# Designing a minibinder against a helix-turn-helix regulator

The target is a helix-turn-helix transcriptional regulator from Neisseriales.

Target sequence: MMQSHTHLTARQLAELLNVSKRTLETLIADGQAPAHYLIGRTRRWDPVVVQAWVAERTAARTEKLLGADIGGK

Starting binder: DERIERLIRTLREQARIIDNAINSMPESSPDKEALRETLRGLNREYDELVRREAEEEDDDNFLIAVIRFQLLLDQLIQLLIDVIKASQQ

Computed backbone of the complex, before any changes:
């Protein structure tokens, strides 16, 4: 059984991302937060989805770093 | 399980890319030592992740620790990009 996931609440995600809950709500509204799902009116985040979202952002920045290094001489 | 091992290897490789980028900076760069210090901190966090992976039975708790490390790594990469761009002025 590999599927024992603790799915994050908005409070837990805000703490993880080091932003206020209000800031997280803004990020969600702007489409700049990891994808969530709903249990009734409550948002939940799968840690796997959050990890993948962060990994994509890090990979994009790594590519930019390698490009800047080449172009920067 | 295999996903976790691949994540750990990926994080190690990204840290090596950062290390190489910092080492390529001129020794006269005023930011080089500060970036090295930040990378040393990141490497200590990496070592802690490896220790936790060996001890942690709850994949979700370990995955949270991985996410935290990835966010620090992302911040360092962005800082390095900013410093390189500023040095080209």
């Amino acid at each position: 059984m590999m599927q024992s996931h603790t799915h994050l609440t908005a409070r837990q995600l805000a703490e993880l991302l080091n932003v206020s809950k209000r800031t997280l709500e803004t990020l969600i509204a702007d489409g700049q937060a990891p994808a969530h799902y709903l249990i009734g009116r409550t948002r939940r985040w799968d840690p796997v989805v959050v990890q993948a979202w962060v990994a994509e952002r890090t990979a994009a920045r790594t590519e930019k770093l390698l490009g800047a290094d080449i172009g920067g001489k | 399980d295999e996903r976790i091992e691949r994540l750990i290897r990926t994080l190690r490789e990204q840290a090596r890319i950062i290390d190489n980028a910092i080492n390529s900076m001129p020794e006269s760069s005023p930011d080089k030592e500060a970036l090295r210090e930040t990378l040393r901190g990141l490497n200590r966090e990496y070592d802690e992740l490896v220790r936790r992976e060996a001890e942690e039975e709850d994949d979700d708790n370990f995955l949270i620790a991985v996410i935290r490390f990835q966010l620090l790594l992302d911040q360092l990469i962005q800082l390095l990009i900013d410093v390189i761009k500023a040095s080209q002025q």

Every structure and binding outcome here is a computed prediction, not a measurement.

## D60Q and I67E

Q: Is the binder predicted to bind worse after D60Q and I67E than the starting design does?

A: Yes, far worse, with no reliable pose. In the starting binder, Asp60 rests on the target's Thr6, and Ile67 on its Leu16, Val50 and Gln51. Burying a charge against that largely nonpolar patch is probably costly, though D60Q may contribute.

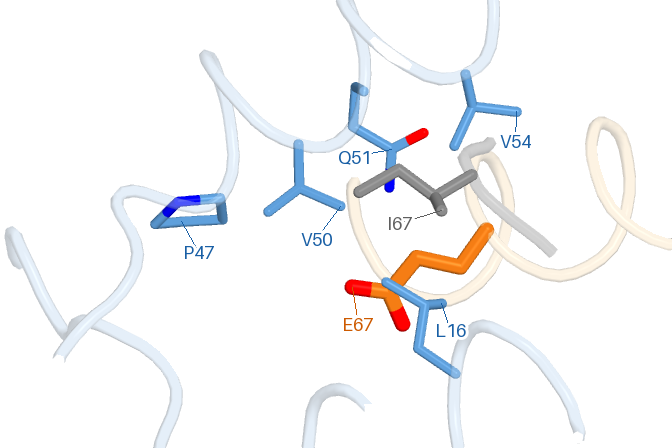
I67E near the target's Leu16, Val50 and Gln51, with the old side chain gray, the new one orange and target residues blue. Dashes in these pictures mark polar contacts in a single prediction; the text follows the consensus of the predictions, so the two can differ.

## D60N and D74S

Q: Can I make D60N and D74S without losing predicted binding?

A: Yes, it should hold steady. Asn60 only grazes the target's Thr6 and Pro47. In the binder's third helix, Ser74 trades aspartate's salt bridge with the target's Arg61 for hydrogen bonds, and touches its Thr58. The charge therefore seems dispensable. The starting design stays.

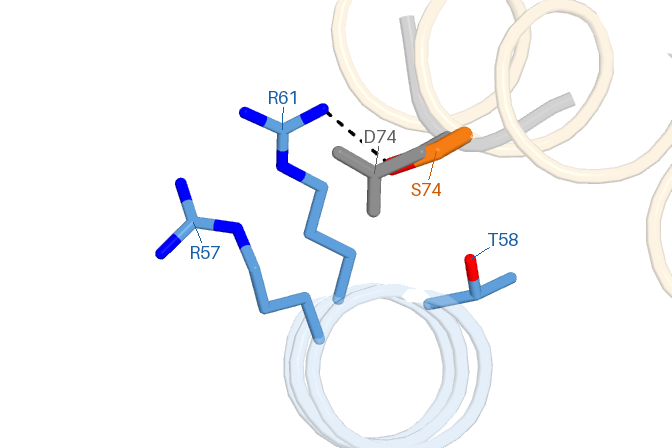
D74S beside the target's Thr58 and Arg61.

## A21K and I67A

Q: Are A21K and I67A bad news for predicted binding?

A: No, they are good news. In the binder's first helix, Ala21 hardly reaches the target's Leu65, whereas Lys21 lies against it and forms a salt bridge with the target's Asp69. Ala67 gives up the target's Leu16 and Val50 but keeps its Gln51, perhaps letting the helix settle more comfortably. Either substitution could explain the gain, and both carry forward in the best design so far.

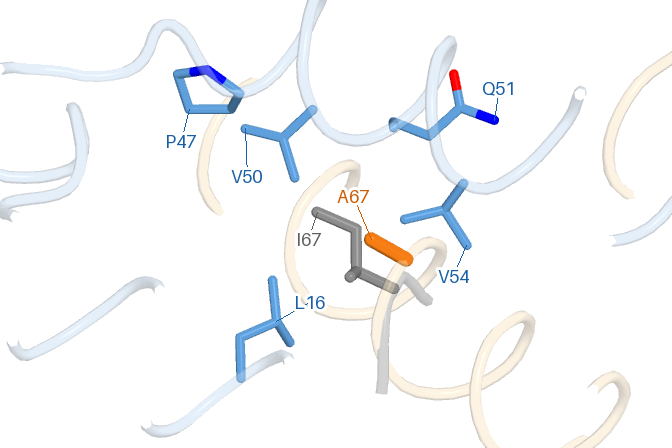
I67A facing the target's Leu16, Val50 and Gln51.

## R3Y and L7Q

Q: Do R3Y and L7Q make a worse predicted binder than the best design so far?

A: No, a better one. The binder's Arg3 has no lasting contact, and Leu7 simply leans on the target's Gln51. Tyr3 and Gln7 each pack against that glutamine and hydrogen-bond to it, plausibly satisfying its amide better than leucine can. Both carry forward, so the best design so far has R3Y, L7Q, A21K and I67A.

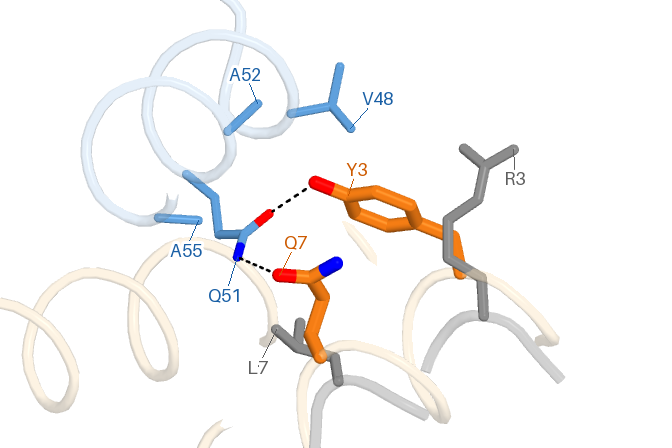
R3Y and L7Q around the target's Gln51.

## S24N and V66I

Q: Can I introduce S24N and V66I without worrying about binding?

A: Yes, predicted binding holds steady. Binder position 24 makes no lasting contact with either side chain, and Ile66 meets the target's Gln51 just as valine does. The extra carbon finds no new partner, and this variant is set aside.

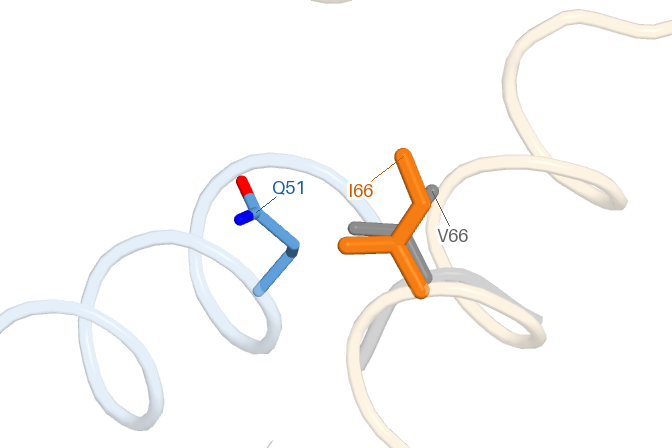
V66I next to the target's Gln51.

## S87A and Q88N

Q: Do S87A and Q88N spell trouble for predicted binding?

A: No, they are neither good nor bad. At the binder's tail, position 87 stays out of contact. Gln88 brushes the target's Asp69, while Asn88 hydrogen-bonds to the backbone of that residue and Gly71. Such exposed bonds may do little more than replace bonds to water. Neither substitution is kept.

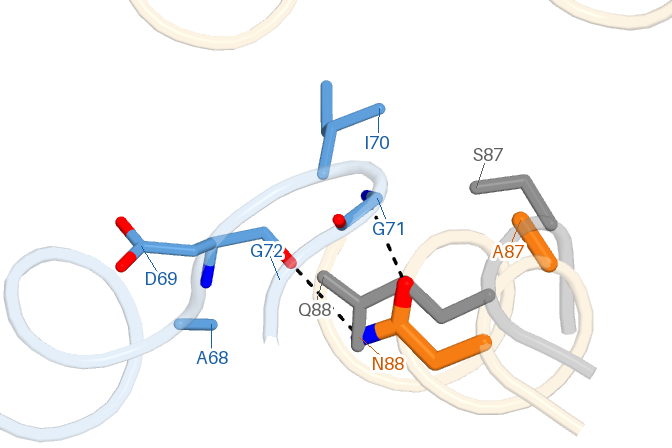
Q88N and S87A near the target's Asp69 and Gly71.

## Q7E and A67E

Q: Is binding predicted to be worse after Q7E and A67E?

A: Yes, far worse, and the binder finds no convincing placement. Its Gln7 and Ala67 both touch the target's Gln51, with Gln7 adding a hydrogen bond. Crowding negative charges around this neutral residue probably costs too much in lost hydration.

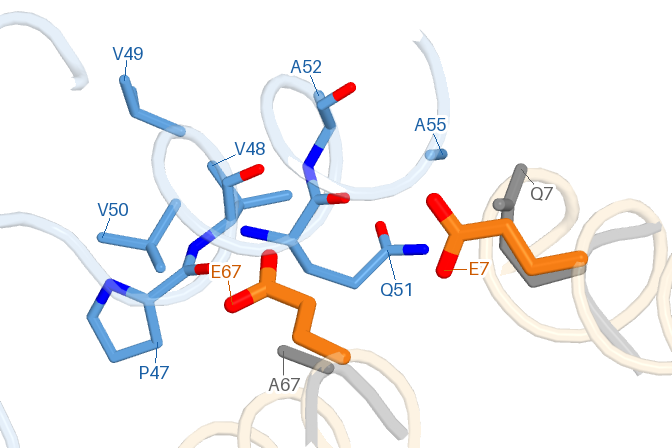
Q7E and A67E around the target's Gln51, laid onto the earlier design's pose.

## M25I and N61K

Q: Can I make M25I and N61K and expect to keep binding?

A: Yes, predicted binding stays about level. In a binder loop, Ile25 skims the target's Ile70, where methionine has no steady contact. Lys61 rests on the target's Thr6 as asparagine does, so this edge appears to tolerate a charge. The variant is not adopted.

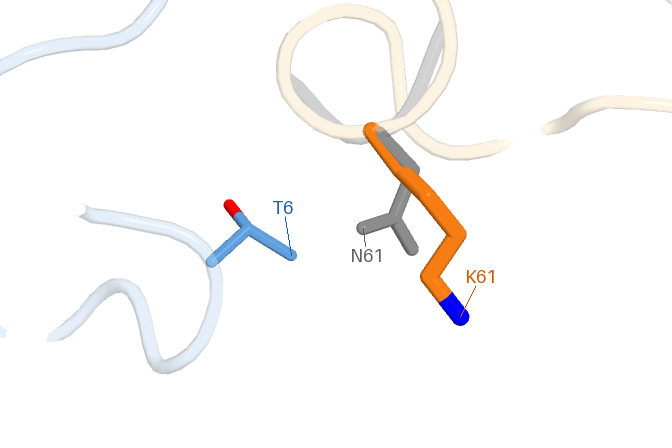
N61K beside the target's Thr6.

## S24N and Q75K

Q: Would S24N and Q75K be bad news for binding?

A: No, the prediction is about the same. The binder's Asn24 now just reaches the target's Lys73, and position 75 has no steady partner as glutamine or lysine. Both seem peripheral, and neither substitution is retained.

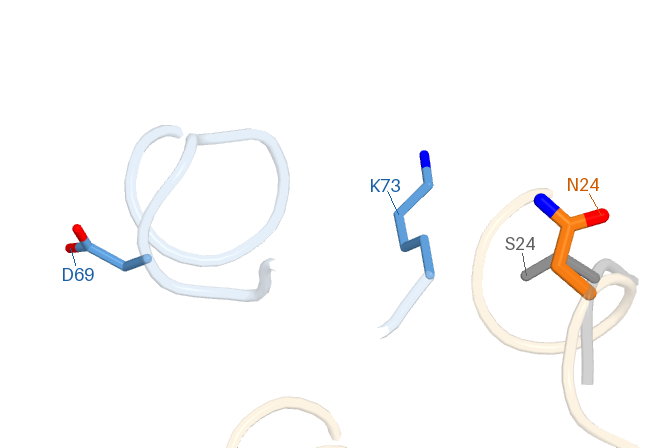
S24N near the target's Asp69 and Lys73.

## D58Y and R68K

Q: Do D58Y and R68K leave the binder predicted to bind worse?

A: Yes, worse. The binder's loop residue 58 shifts its faint contact from the target's Thr6 to Ser4. Lys68 lies on the target's Leu16 as arginine does, while the binder's Lys21 loses contact with the target's Leu66. These small changes do not clearly explain the drop.

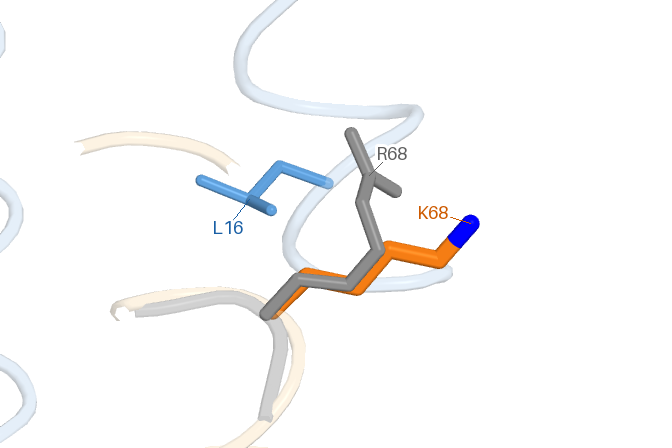
R68K against the target's Leu16.

## Q14T and L79E

Q: Can I use Q14T and L79E without sacrificing predicted binding?

A: Yes, it should hold. The binder's Gln14 lightly touches the target's Thr58, Ala59 and Thr62, and the shorter threonine still grazes Thr58 and Thr62. Position 79 stays clear of the target, which probably makes its new charge harmless. The best design so far is unchanged.

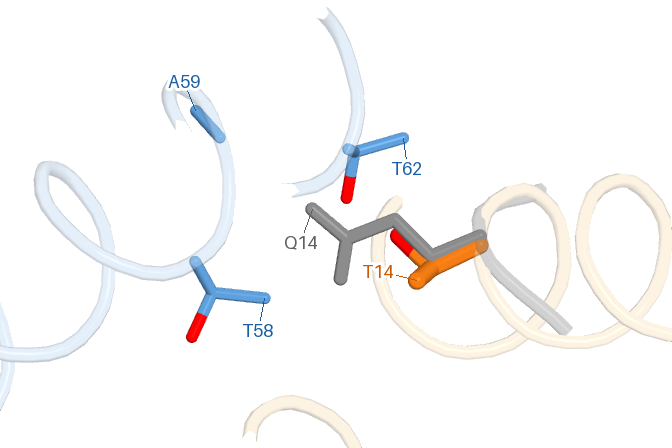
Q14T opposite the target's Thr58, Ala59 and Thr62.

## Q70I and L71M

Q: Are Q70I and L71M unwelcome news for predicted binding?

A: Yes, it falls. Ile70 keeps the target's Val54 and Ala55 and adds Thr58, but cannot make glutamine's hydrogen bond to the target's Gln51. Met71 preserves leucine's contacts with the target's Leu16, Leu17 and Val54. Farther along, the binder's Ile77 and Ile81 lose the target's Leu65 and Lys64, respectively. The missing hydrogen bond is a plausible cause, though it is not isolated.

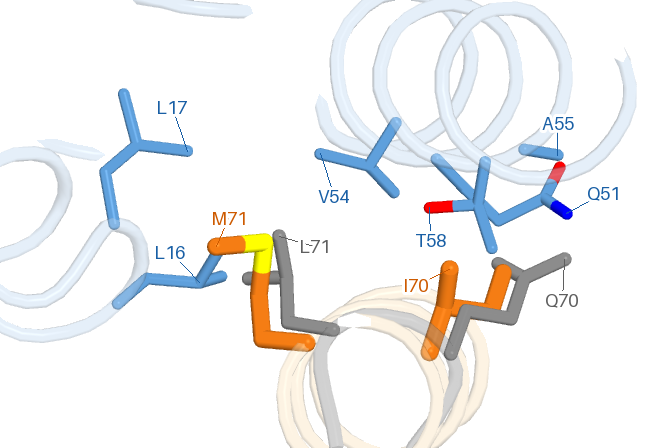
Q70I and L71M facing the target's Leu16, Leu17, Gln51 and Val54.

## Q7D and D60I

Q: Is the variant with Q7D and D60I a worse predicted binder?

A: Yes, far worse. Asp7 still hydrogen-bonds to the target's Gln51 but no longer packs against it, and the binder's Tyr3 loses Gln51 altogether. Ile60 touches the target's His5 and Pro47 and removes a like-charge pairing with its Asp46. That ought to help, so suspicion falls on the disturbance around Gln51.

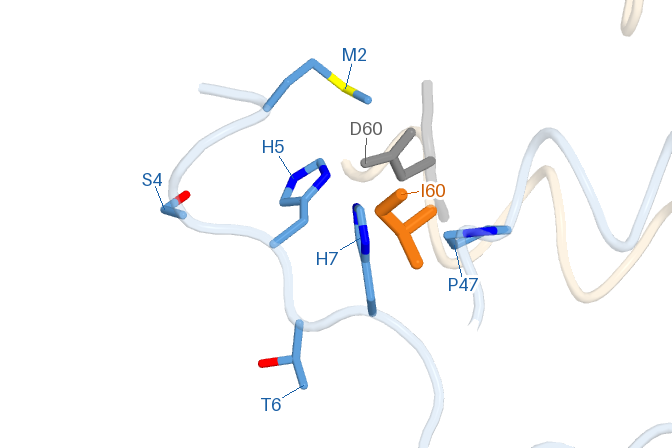
D60I near the target's His5 and Pro47.

## V66T and A67L

Q: Can I make V66T and A67L without putting binding at risk?

A: No, predicted binding drops sharply, leaving no dependable pose. The binder's Val66 and Ala67 both sit against the target's Gln51. Leucine may fit poorly there, although the starting isoleucine is accommodated, and the more polar threonine could also be responsible.

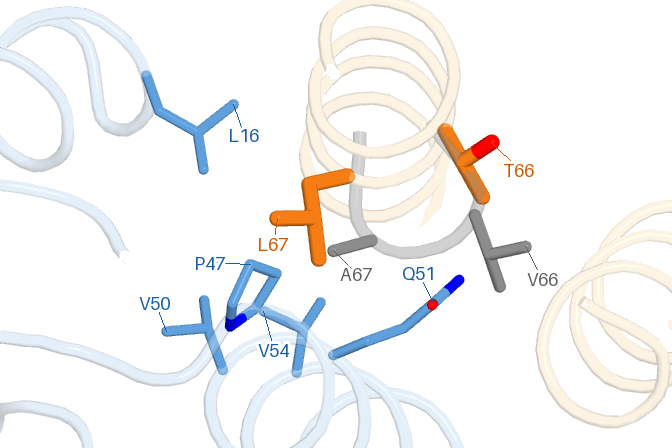
A67L and V66T near the target's Leu16, Val50 and Gln51.

## Q7E and A67I

Q: Do Q7E and A67I bode ill for predicted binding?

A: Yes, it is far worse. Glu7 keeps glutamine's hydrogen bond and packing with the target's Gln51, and Ile67 reaches beyond alanine to the target's Leu16, Pro47 and Val50. The contacts alone do not explain the loss. Charge at position 7, renewed bulk at 67, or both may be at fault.

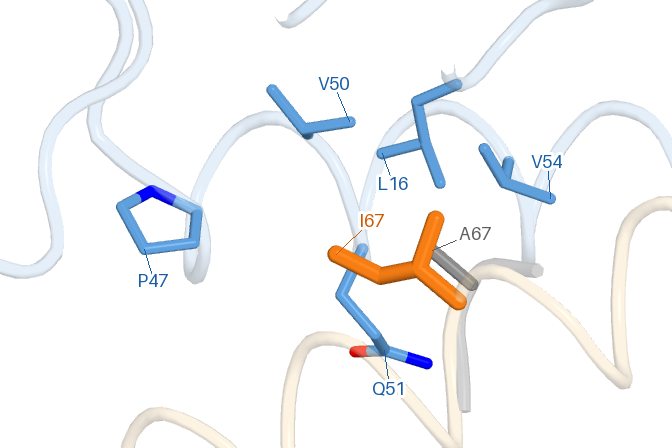
A67I among the target's Leu16, Pro47, Val50 and Gln51.

## A67D and I84K

Q: Is the binder predicted to bind worse with A67D and I84K?

A: Yes, far worse, with no trustworthy pose. The binder's Ala67 touches the target's Gln51, and Ile84 its Ala68. Both nonpolar contacts become charged, and the result echoes the variants with glutamate at 67, although Lys84 may share the blame.

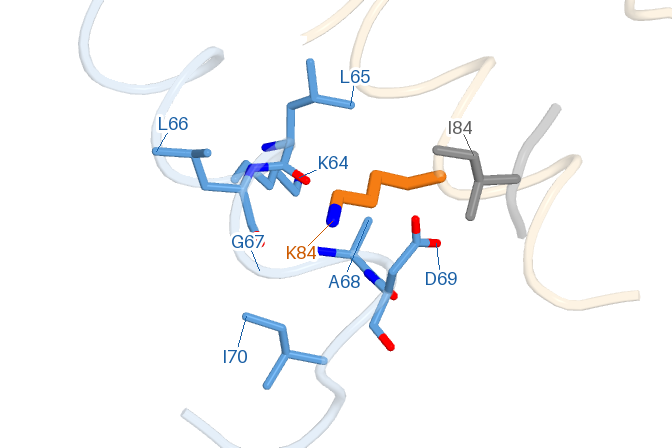
I84K near the target's Lys64 and Ala68, laid onto the earlier design's pose.

## I18Y and L71K

Q: Can I try I18Y and L71K without expecting to lose binding?

A: No, predicted binding falls steeply, and no clear pose emerges. The binder's Ile18 only brushes the target's Leu65, but Leu71 nestles against its Leu16, Leu17 and Val54. Lysine in that oily patch is the likelier problem, though the bulky tyrosine cannot be cleared.

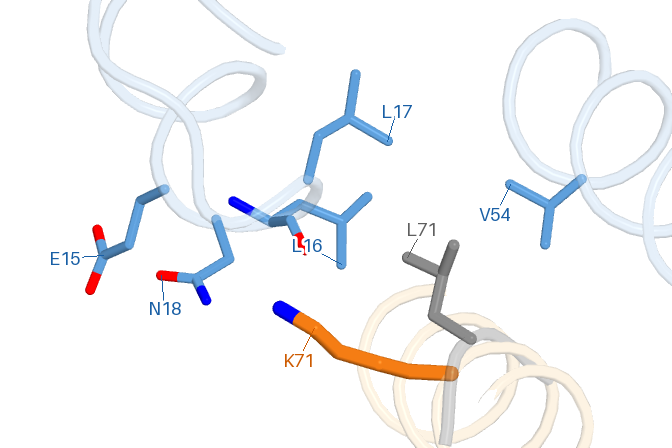
L71K near the target's Leu16, Leu17 and Val54, laid onto the earlier design's pose.

## What this target wants from a binder

The best design overall carries R3Y, L7Q, A21K and I67A, and is predicted to bind far better than the starting design.

Final binder: DEYIERQIRTLREQARIIDNKINSMPESSPDKEALRETLRGLNREYDELVRREAEEEDDDNFLIAVARFQLLLDQLIQLLIDVIKASQQ

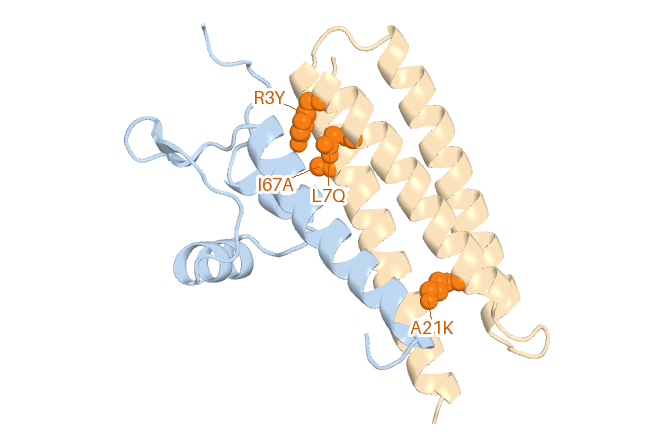
The final complex, with the target pale blue, the binder pale orange and the substituted side chains as orange spheres.

The predictions favor neutral hydrogen-bonding partners around the target's Gln51, supplied by the binder's Tyr3, Gln7 and Gln70, with a small alanine at 67. They also favor nonpolar cover: binder Leu71 on the target's Leu16, Leu17 and Val54, and binder Ile17, Ile77, Leu80, Ile81 and Ile84 along the target helix from Arg61 to Ala68.

Lysine appears to suit binder position 21. In the final model it packs against the target's Leu65 and Leu66 and hydrogen-bonds to their backbone, in place of the earlier salt bridge. The target's Arg61 takes polar partners from binder positions 74 and 78, and serine seems to serve as well as aspartate at 74. Peripheral binder positions such as 24, 75, 79 and 87 look tolerant.

The predictions argue against acidic residues at binder positions 7 and 67, larger side chains at 67, lysine at 71 and giving up Gln70's hydrogen bond. Because substitutions come in pairs, each of these lessons remains an inference.